Scientist: The target is an ArsR family transcriptional regulator from the TACK group: MNSELRERVLRELSKDEVLHVREILNRLNVPISALRQVLNEMVEEGLLERFSHGGYTFYRITAEGRSHLAGGASQGASSEAPDDEPSS

The starting nanobody is: QVQLVESGGGLVQPRGSLRLSCAASGFTVSTQLMSWYRQAPGKEREMVSTIYSRSGSTNYSDSVKGRFTISRDNAKNTVYLHMNSLKPEDTAVYYCNALSRDRDPWGQGTQVTVSS

Backbone model:
């Protein structure tokens, strides 16, 4: 639900990289209040960047956000022990 | 050198039509989020329409929805704004913009004047 919405946001912003908030609403077809909450959380987590241009709010996926989408796609990681940091 | 050159503005009567052009050089329009903005005297600049880079999806402000159409011609590296049913309140300088270029240089703009 919330995690599914977050993944959908990352996927759409990977396609076009920068989207106006209205376009995100159109693509996801969710209540704006739910979308705003998720977007705020993802900005705070560093997955998205929010910025103004010409007085309008846009969202851009960050390198960290792209890594979450790629990392999320490797669900096989659920079985590997601390494979992320075996030699750090 | 990256440049955006708007053209096609002019004086037009109410309910008339006009097509603006935005010729780009130094980059490919299909790789950028391209927008038209306008600014009337004494008003804040407002977004009129946007065409998204990969999907080609389009957005319009409520004030122009149903009357304006944004399009692009990748062969000519040009973005268009076709304006129909023009009203005096559409009078403004219209700017073309490519958002992803360092939060973007603005073009010089083209004046559209809708007389009463």

All structures and outcomes here come from computer predictions, not laboratory measurements.

What happens with S53R/L99S? The binder's S53 grazes target D16, while its L99, in CDR3, rests against target V18, F51, H53 and F58.

Colleague: The calculation disfavors this mutant and yields no reliable pose. Serine probably cannot cover that largely hydrophobic patch as leucine does, though S53R may share the blame.

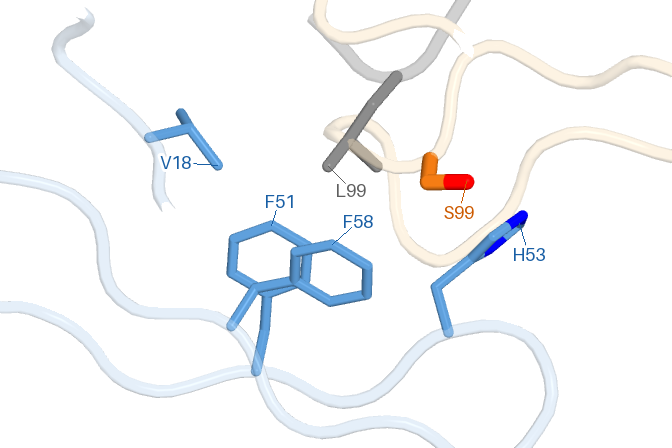
L99S beside target V18, F51, H53 and F58, with the old side chain gray, the new one orange and target residues blue. Throughout, dashed lines are the polar contacts of just the one model drawn; the text counts only contacts that most of the models share.

Scientist: What about N97K/D104R? Both original CDR3 residues touch and hydrogen-bond to target H53.

Colleague: Predicted affinity decreases. The binder cannot be placed with confidence, but two long, positive side chains may be too much to accommodate around one histidine.

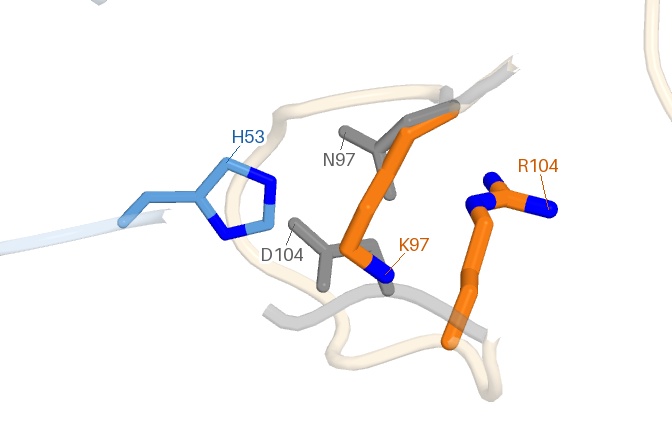
N97K/D104R near target H53, with the mutant laid onto the parent's pose.

Scientist: And Y52K/R103Y? In CDR2, Y52 lies against target L19 and E23 and hydrogen-bonds to the H20 backbone. Binder R103 has no consistent partner.

Colleague: This is expected to be a weaker binder, and its geometry is uncertain. Lysine could in principle pair with target E23, but it lacks the broad ring that seems to suit this surface.

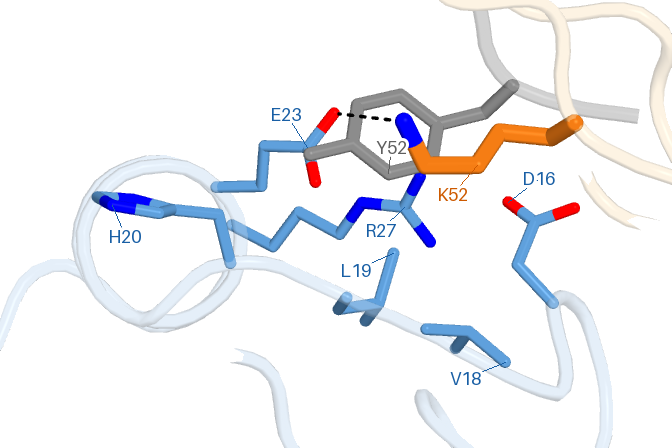
Y52K among target D16, V18, L19, H20, E23 and R27.

Scientist: S55A/L99Y changes a serine that hydrogen-bonds to target D16 and R27, plus the leucine on the hydrophobic patch. How does it fare?

Colleague: It scores below the parent sequence, without a dependable pose. Alanine has no hydroxyl for hydrogen bonding, and tyrosine may be too bulky for the patch. Either could be responsible.

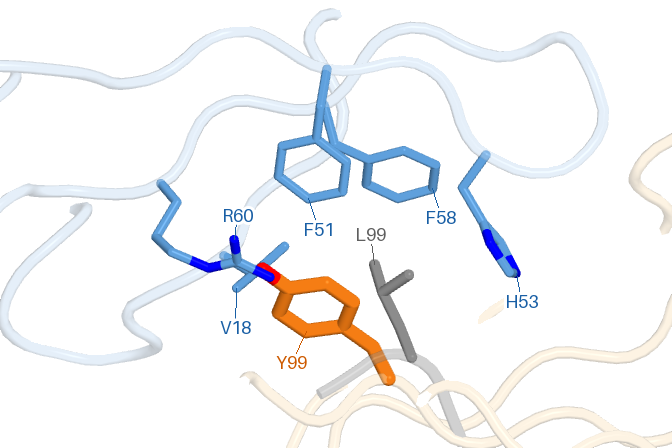
L99Y laid onto the parent's pose, near target V18, F51, H53 and F58.

Scientist: Y52G/S53K replaces the ring on target L19 and E23 and the serine near target D16. What follows?

Colleague: The pair is expected to reduce affinity. There are no trustworthy contacts to inspect, but glycine removes the side chain altogether and may also loosen CDR2.

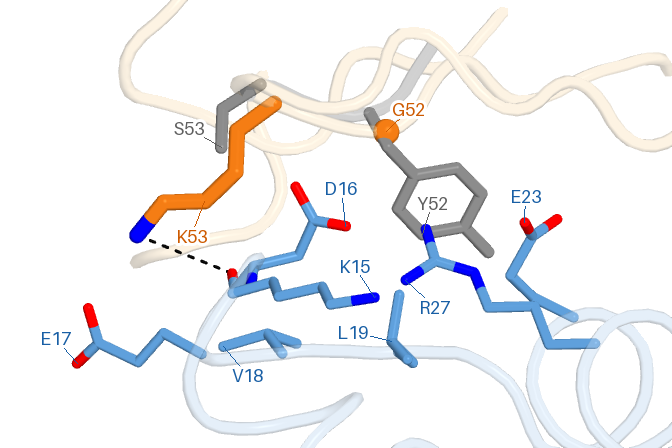
Y52G/S53K with target residues including D16, L19 and E23.

Scientist: How about Y52L/R54W? Besides that tyrosine, it changes binder R54, which leans on target K15 and forms backbone-mediated hydrogen bonds with K15 and D16.

Colleague: It is disfavored, and no clear binding mode emerges. Leucine cannot reproduce tyrosine's flat face or hydroxyl, while tryptophan may fit poorly beside those charged target residues.

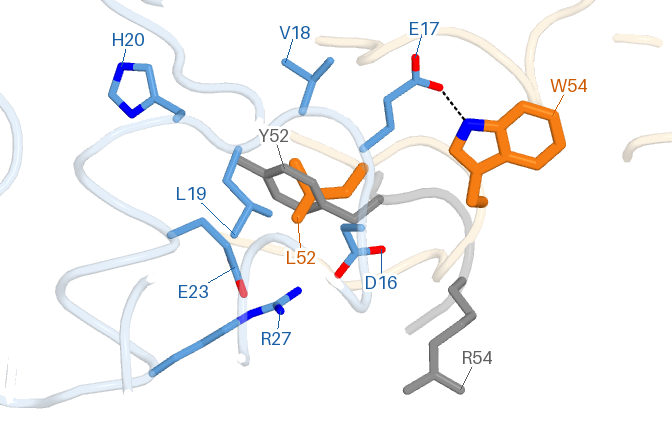
Y52L/R54W near target D16, E17, L19, H20 and E23.

Scientist: Y52W/S55G alters the same tyrosine and the serine bonded to target D16 and R27. What is the result?

Colleague: Predicted affinity falls, with the pose unresolved. The larger ring might be awkward, or glycine might cost hydrogen bonding and loop rigidity. This mutant cannot separate the two.

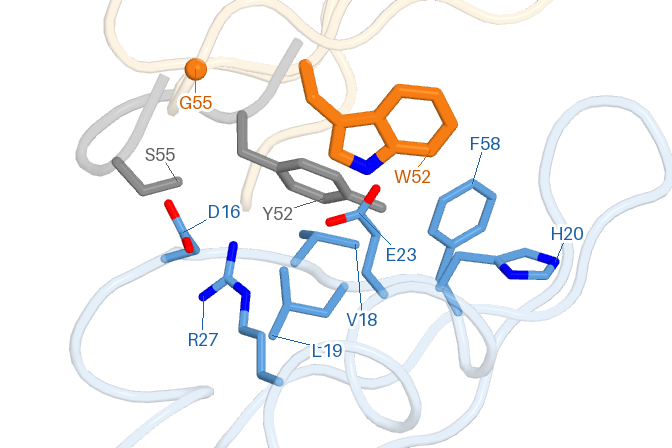
Y52W/S55G beside target D16, L19, H20, E23 and R27.

Scientist: What of L99I/R103S, changing the leucine on the target's hydrophobic patch and the arginine without a steady partner?

Colleague: It scores about level with the parent sequence, which stays in place. I99 keeps target F51, H53 and F58 but loses V18, and S103 brushes H53. Elsewhere, binder Y52 gains contact with target D16, while S55 loses its bond to target R27. The patch apparently tolerates another aliphatic residue of leucine's size.

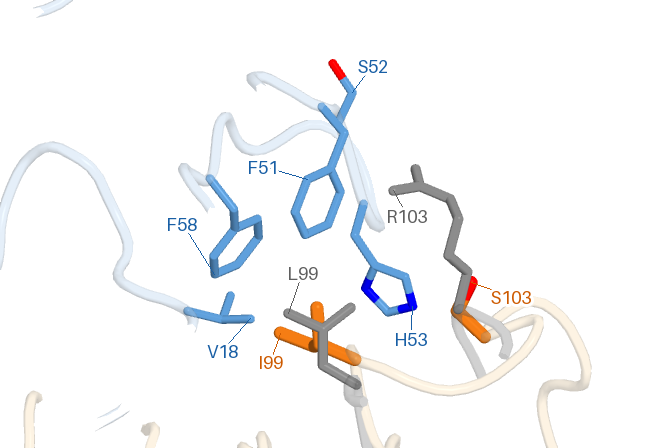
L99I/R103S with target V18, F51, S52, H53 and F58.

Scientist: And Y52W/S57R? The tyrosine sits on target L19 and E23, while binder S57 only skims E23 and R27.

Colleague: Predicted affinity is essentially unchanged, so neither swap is kept. W52 covers target D16, L19, H20 and E23 and hydrogen-bonds to the V18 backbone, suggesting that another aromatic can serve here. R57 forms a salt bridge with target E23 but presses against positive R27, which loses its bond to binder S55. Binder R101 also nears the like-charged target R60. Gains and costs may cancel.

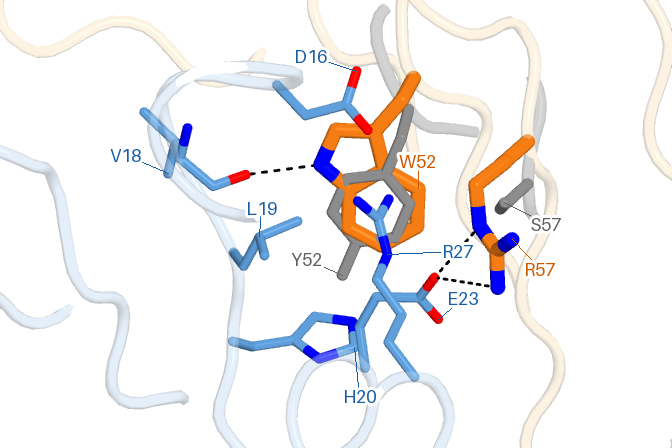
Y52W/S57R among target D16, V18, L19, H20, E23 and R27.

Scientist: R54Q/D104S replaces the arginine at target K15 and D16 and the aspartate bonded to target H53. How does that compare?

Colleague: It is favored by the calculation and becomes the parent sequence. Q54 lies against K15 and D16 and keeps the backbone bond to D16, while S104 hardly reaches H53. Removing a positive charge beside target K15 may help, although neither swap is tested alone.

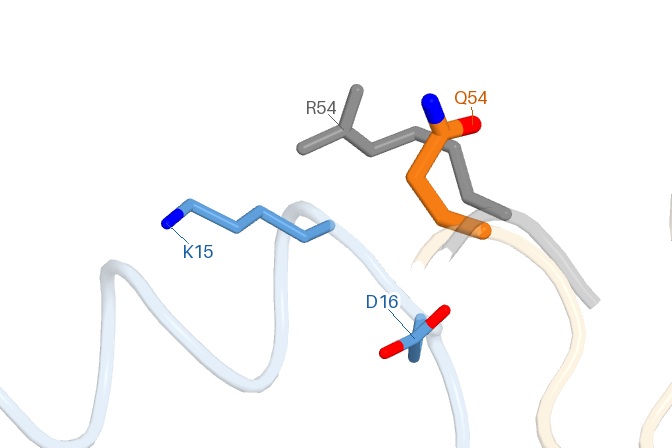
R54Q beside target K15 and D16.

Scientist: From there, what does Y52L/S104D do? Binder Y52 contacts target L19 and E23, and S104 lightly touches target H53.

Colleague: Predicted affinity drops sharply, and no credible pose remains. Restoring aspartate may undo part of the previous gain, and leucine at 52 again accompanies a loss, consistent with a need for an aromatic ring.

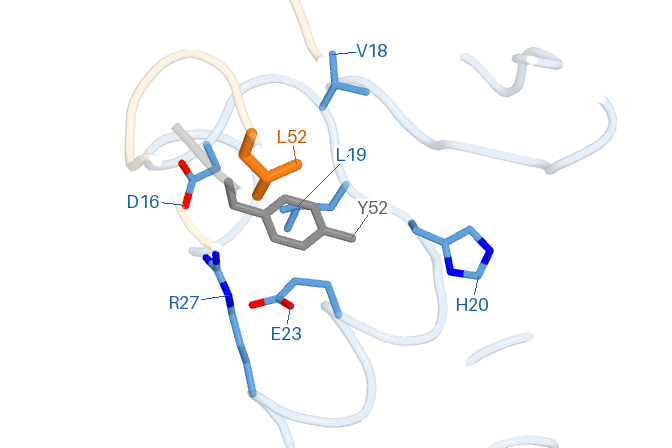
Y52L near target D16, V18, L19, H20, E23 and R27.

Scientist: Consider S55Q/L99F. The serine still bonds to target D16 and R27, and the leucine still meets target V18, F51, H53 and F58.

Colleague: That mutant is expected to bind more weakly. Its placement is uncertain, but both swaps add bulk where compact side chains may fit better.

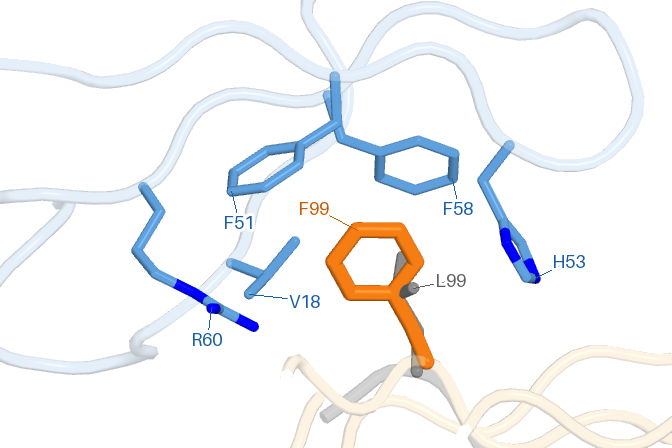
L99F beside target V18, F51, H53, F58 and R60.

Scientist: What about Q32W/N97S? Q32, in CDR1, has no lasting target contact, while N97 touches and hydrogen-bonds to target H53.

Colleague: These swaps are expected to enhance affinity, and both carry forward. S97 keeps the H53 bond with a smaller side chain, while W32 finds no steady partner. Elsewhere, binder Y52 reaches target D16, W106 reaches target G54, and the R101 backbone bonds to target R60. The binder may be settling closer, but which swap allows that is unclear.

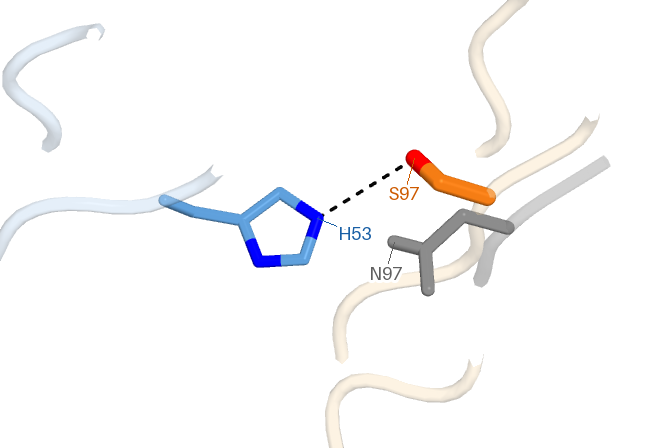
N97S beside target H53.

Scientist: How does Y52S/L99F fare? The tyrosine now lies across target D16, L19 and E23, and the leucine occupies its usual patch.

Colleague: It scores below the parent sequence. S52 touches and hydrogen-bonds to target D16 but gives up L19 and E23. F99 retains target V18 and F51 but loses H53 and F58, so a larger side chain need not cover more. Lost packing at either site probably outweighs the new bond.

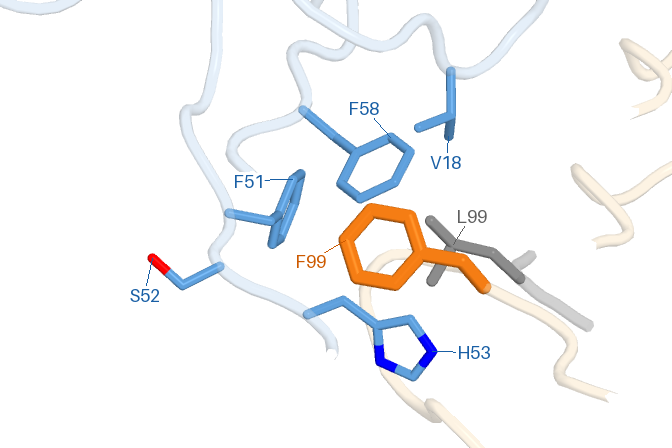
L99F with target V18, F51, S52, H53 and F58.

Scientist: And S53F/N59A? In the current parent sequence, S53 hydrogen-bonds to the backbone of target D16, and N59, also in CDR2, to target E23.

Colleague: Predicted affinity increases greatly, making this the new parent sequence. Yet F53 has no stable target contact, and A59 scarcely meets E23. Binder W32 now nestles against target E17 and V18 and hydrogen-bonds to E17. Backbone bonds disappear between binder Q54 and target D16, and from binder S100 and R101 to target R60. The swapped residues' own contacts don't explain the gain, so perhaps the loops rearrange to let W32 engage.

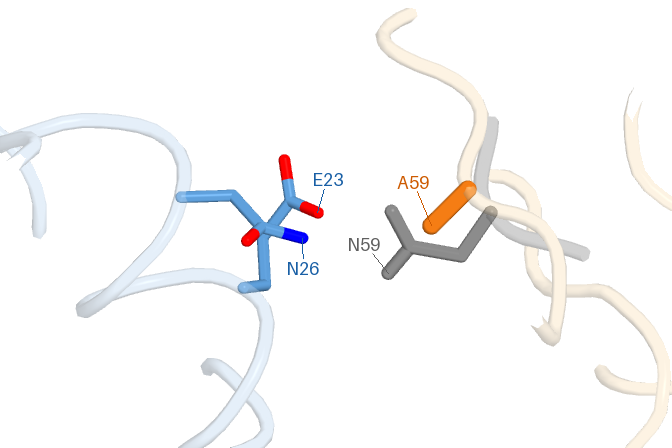
N59A near target E23 and N26.

Scientist: What happens with L33M/F53R? L33, in CDR1, sits against target V18 and F58, while binder F53 has no regular partner on the target.

Colleague: This is expected to be a much weaker binder. The pose shifts, and M33 keeps only F58. R53 contacts target D16 and forms a salt bridge with E17, and binder Q54 regains contacts with target K15 and D16. However, W32 loses its hold on E17 and V18. Arginine may compete with the tryptophan for E17, or methionine may support it less well.

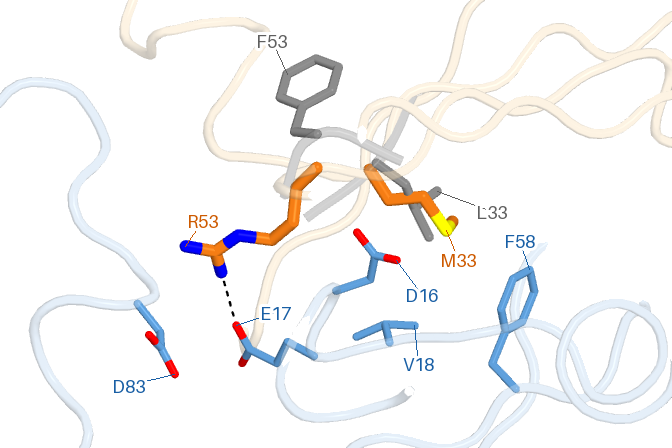
L33M/F53R near target D16, E17, V18 and F58, with the old binder laid onto the new pose.

Scientist: Which design comes out best overall?

Colleague: The one carrying Q32W/S53F/R54Q/N59A/N97S/D104S, which scores far above the start and has a confidently predicted interface: QVQLVESGGGLVQPRGSLRLSCAASGFTVSTWLMSWYRQAPGKEREMVSTIYFQSGSTAYSDSVKGRFTISRDNAKNTVYLHMNSLKPEDTAVYYCSALSRDRSPWGQGTQVTVSS

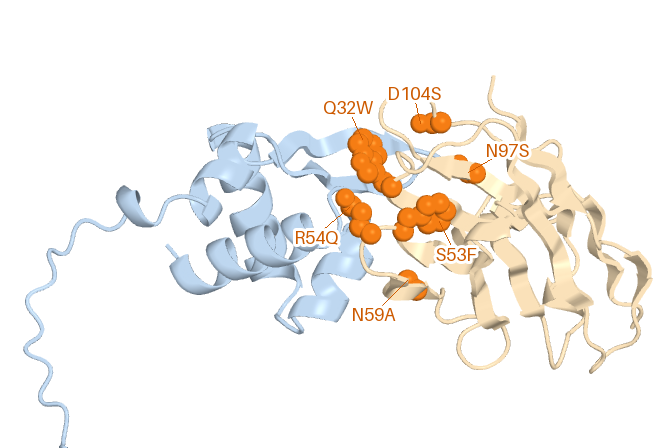
The whole final complex, with the target pale blue, the binder pale orange and side chains that differ from the start as orange spheres.

Scientist: So what does this target want from a binder?

Colleague: The predictions favor well-fitted hydrophobic contacts with small or neutral polar residues around them. That means an aromatic at binder 52 against target L19 and E23, and leucine or isoleucine at 99 against target F51, H53 and F58. Binder W32 and L33 cover target V18, while framework Y37, M47 and W106 meet the target stretch from H53 to Y56.

Among polar residues, they favor binder Q54 and S55 at target D16, S97 at target H53, and serine at 104. Salt bridges join binder D62 to target R22 and binder R101 to target E17. Binder F53 and A59 are favored together despite little direct contact.

The calculations argue against nonaromatic residues at 52, serine or aromatics at 99, and long positive side chains crowding target H53. Mutants with a positive residue at binder 53 also score lower, even when it makes a salt bridge. Because the swaps come in pairs, each single-position preference remains an inference.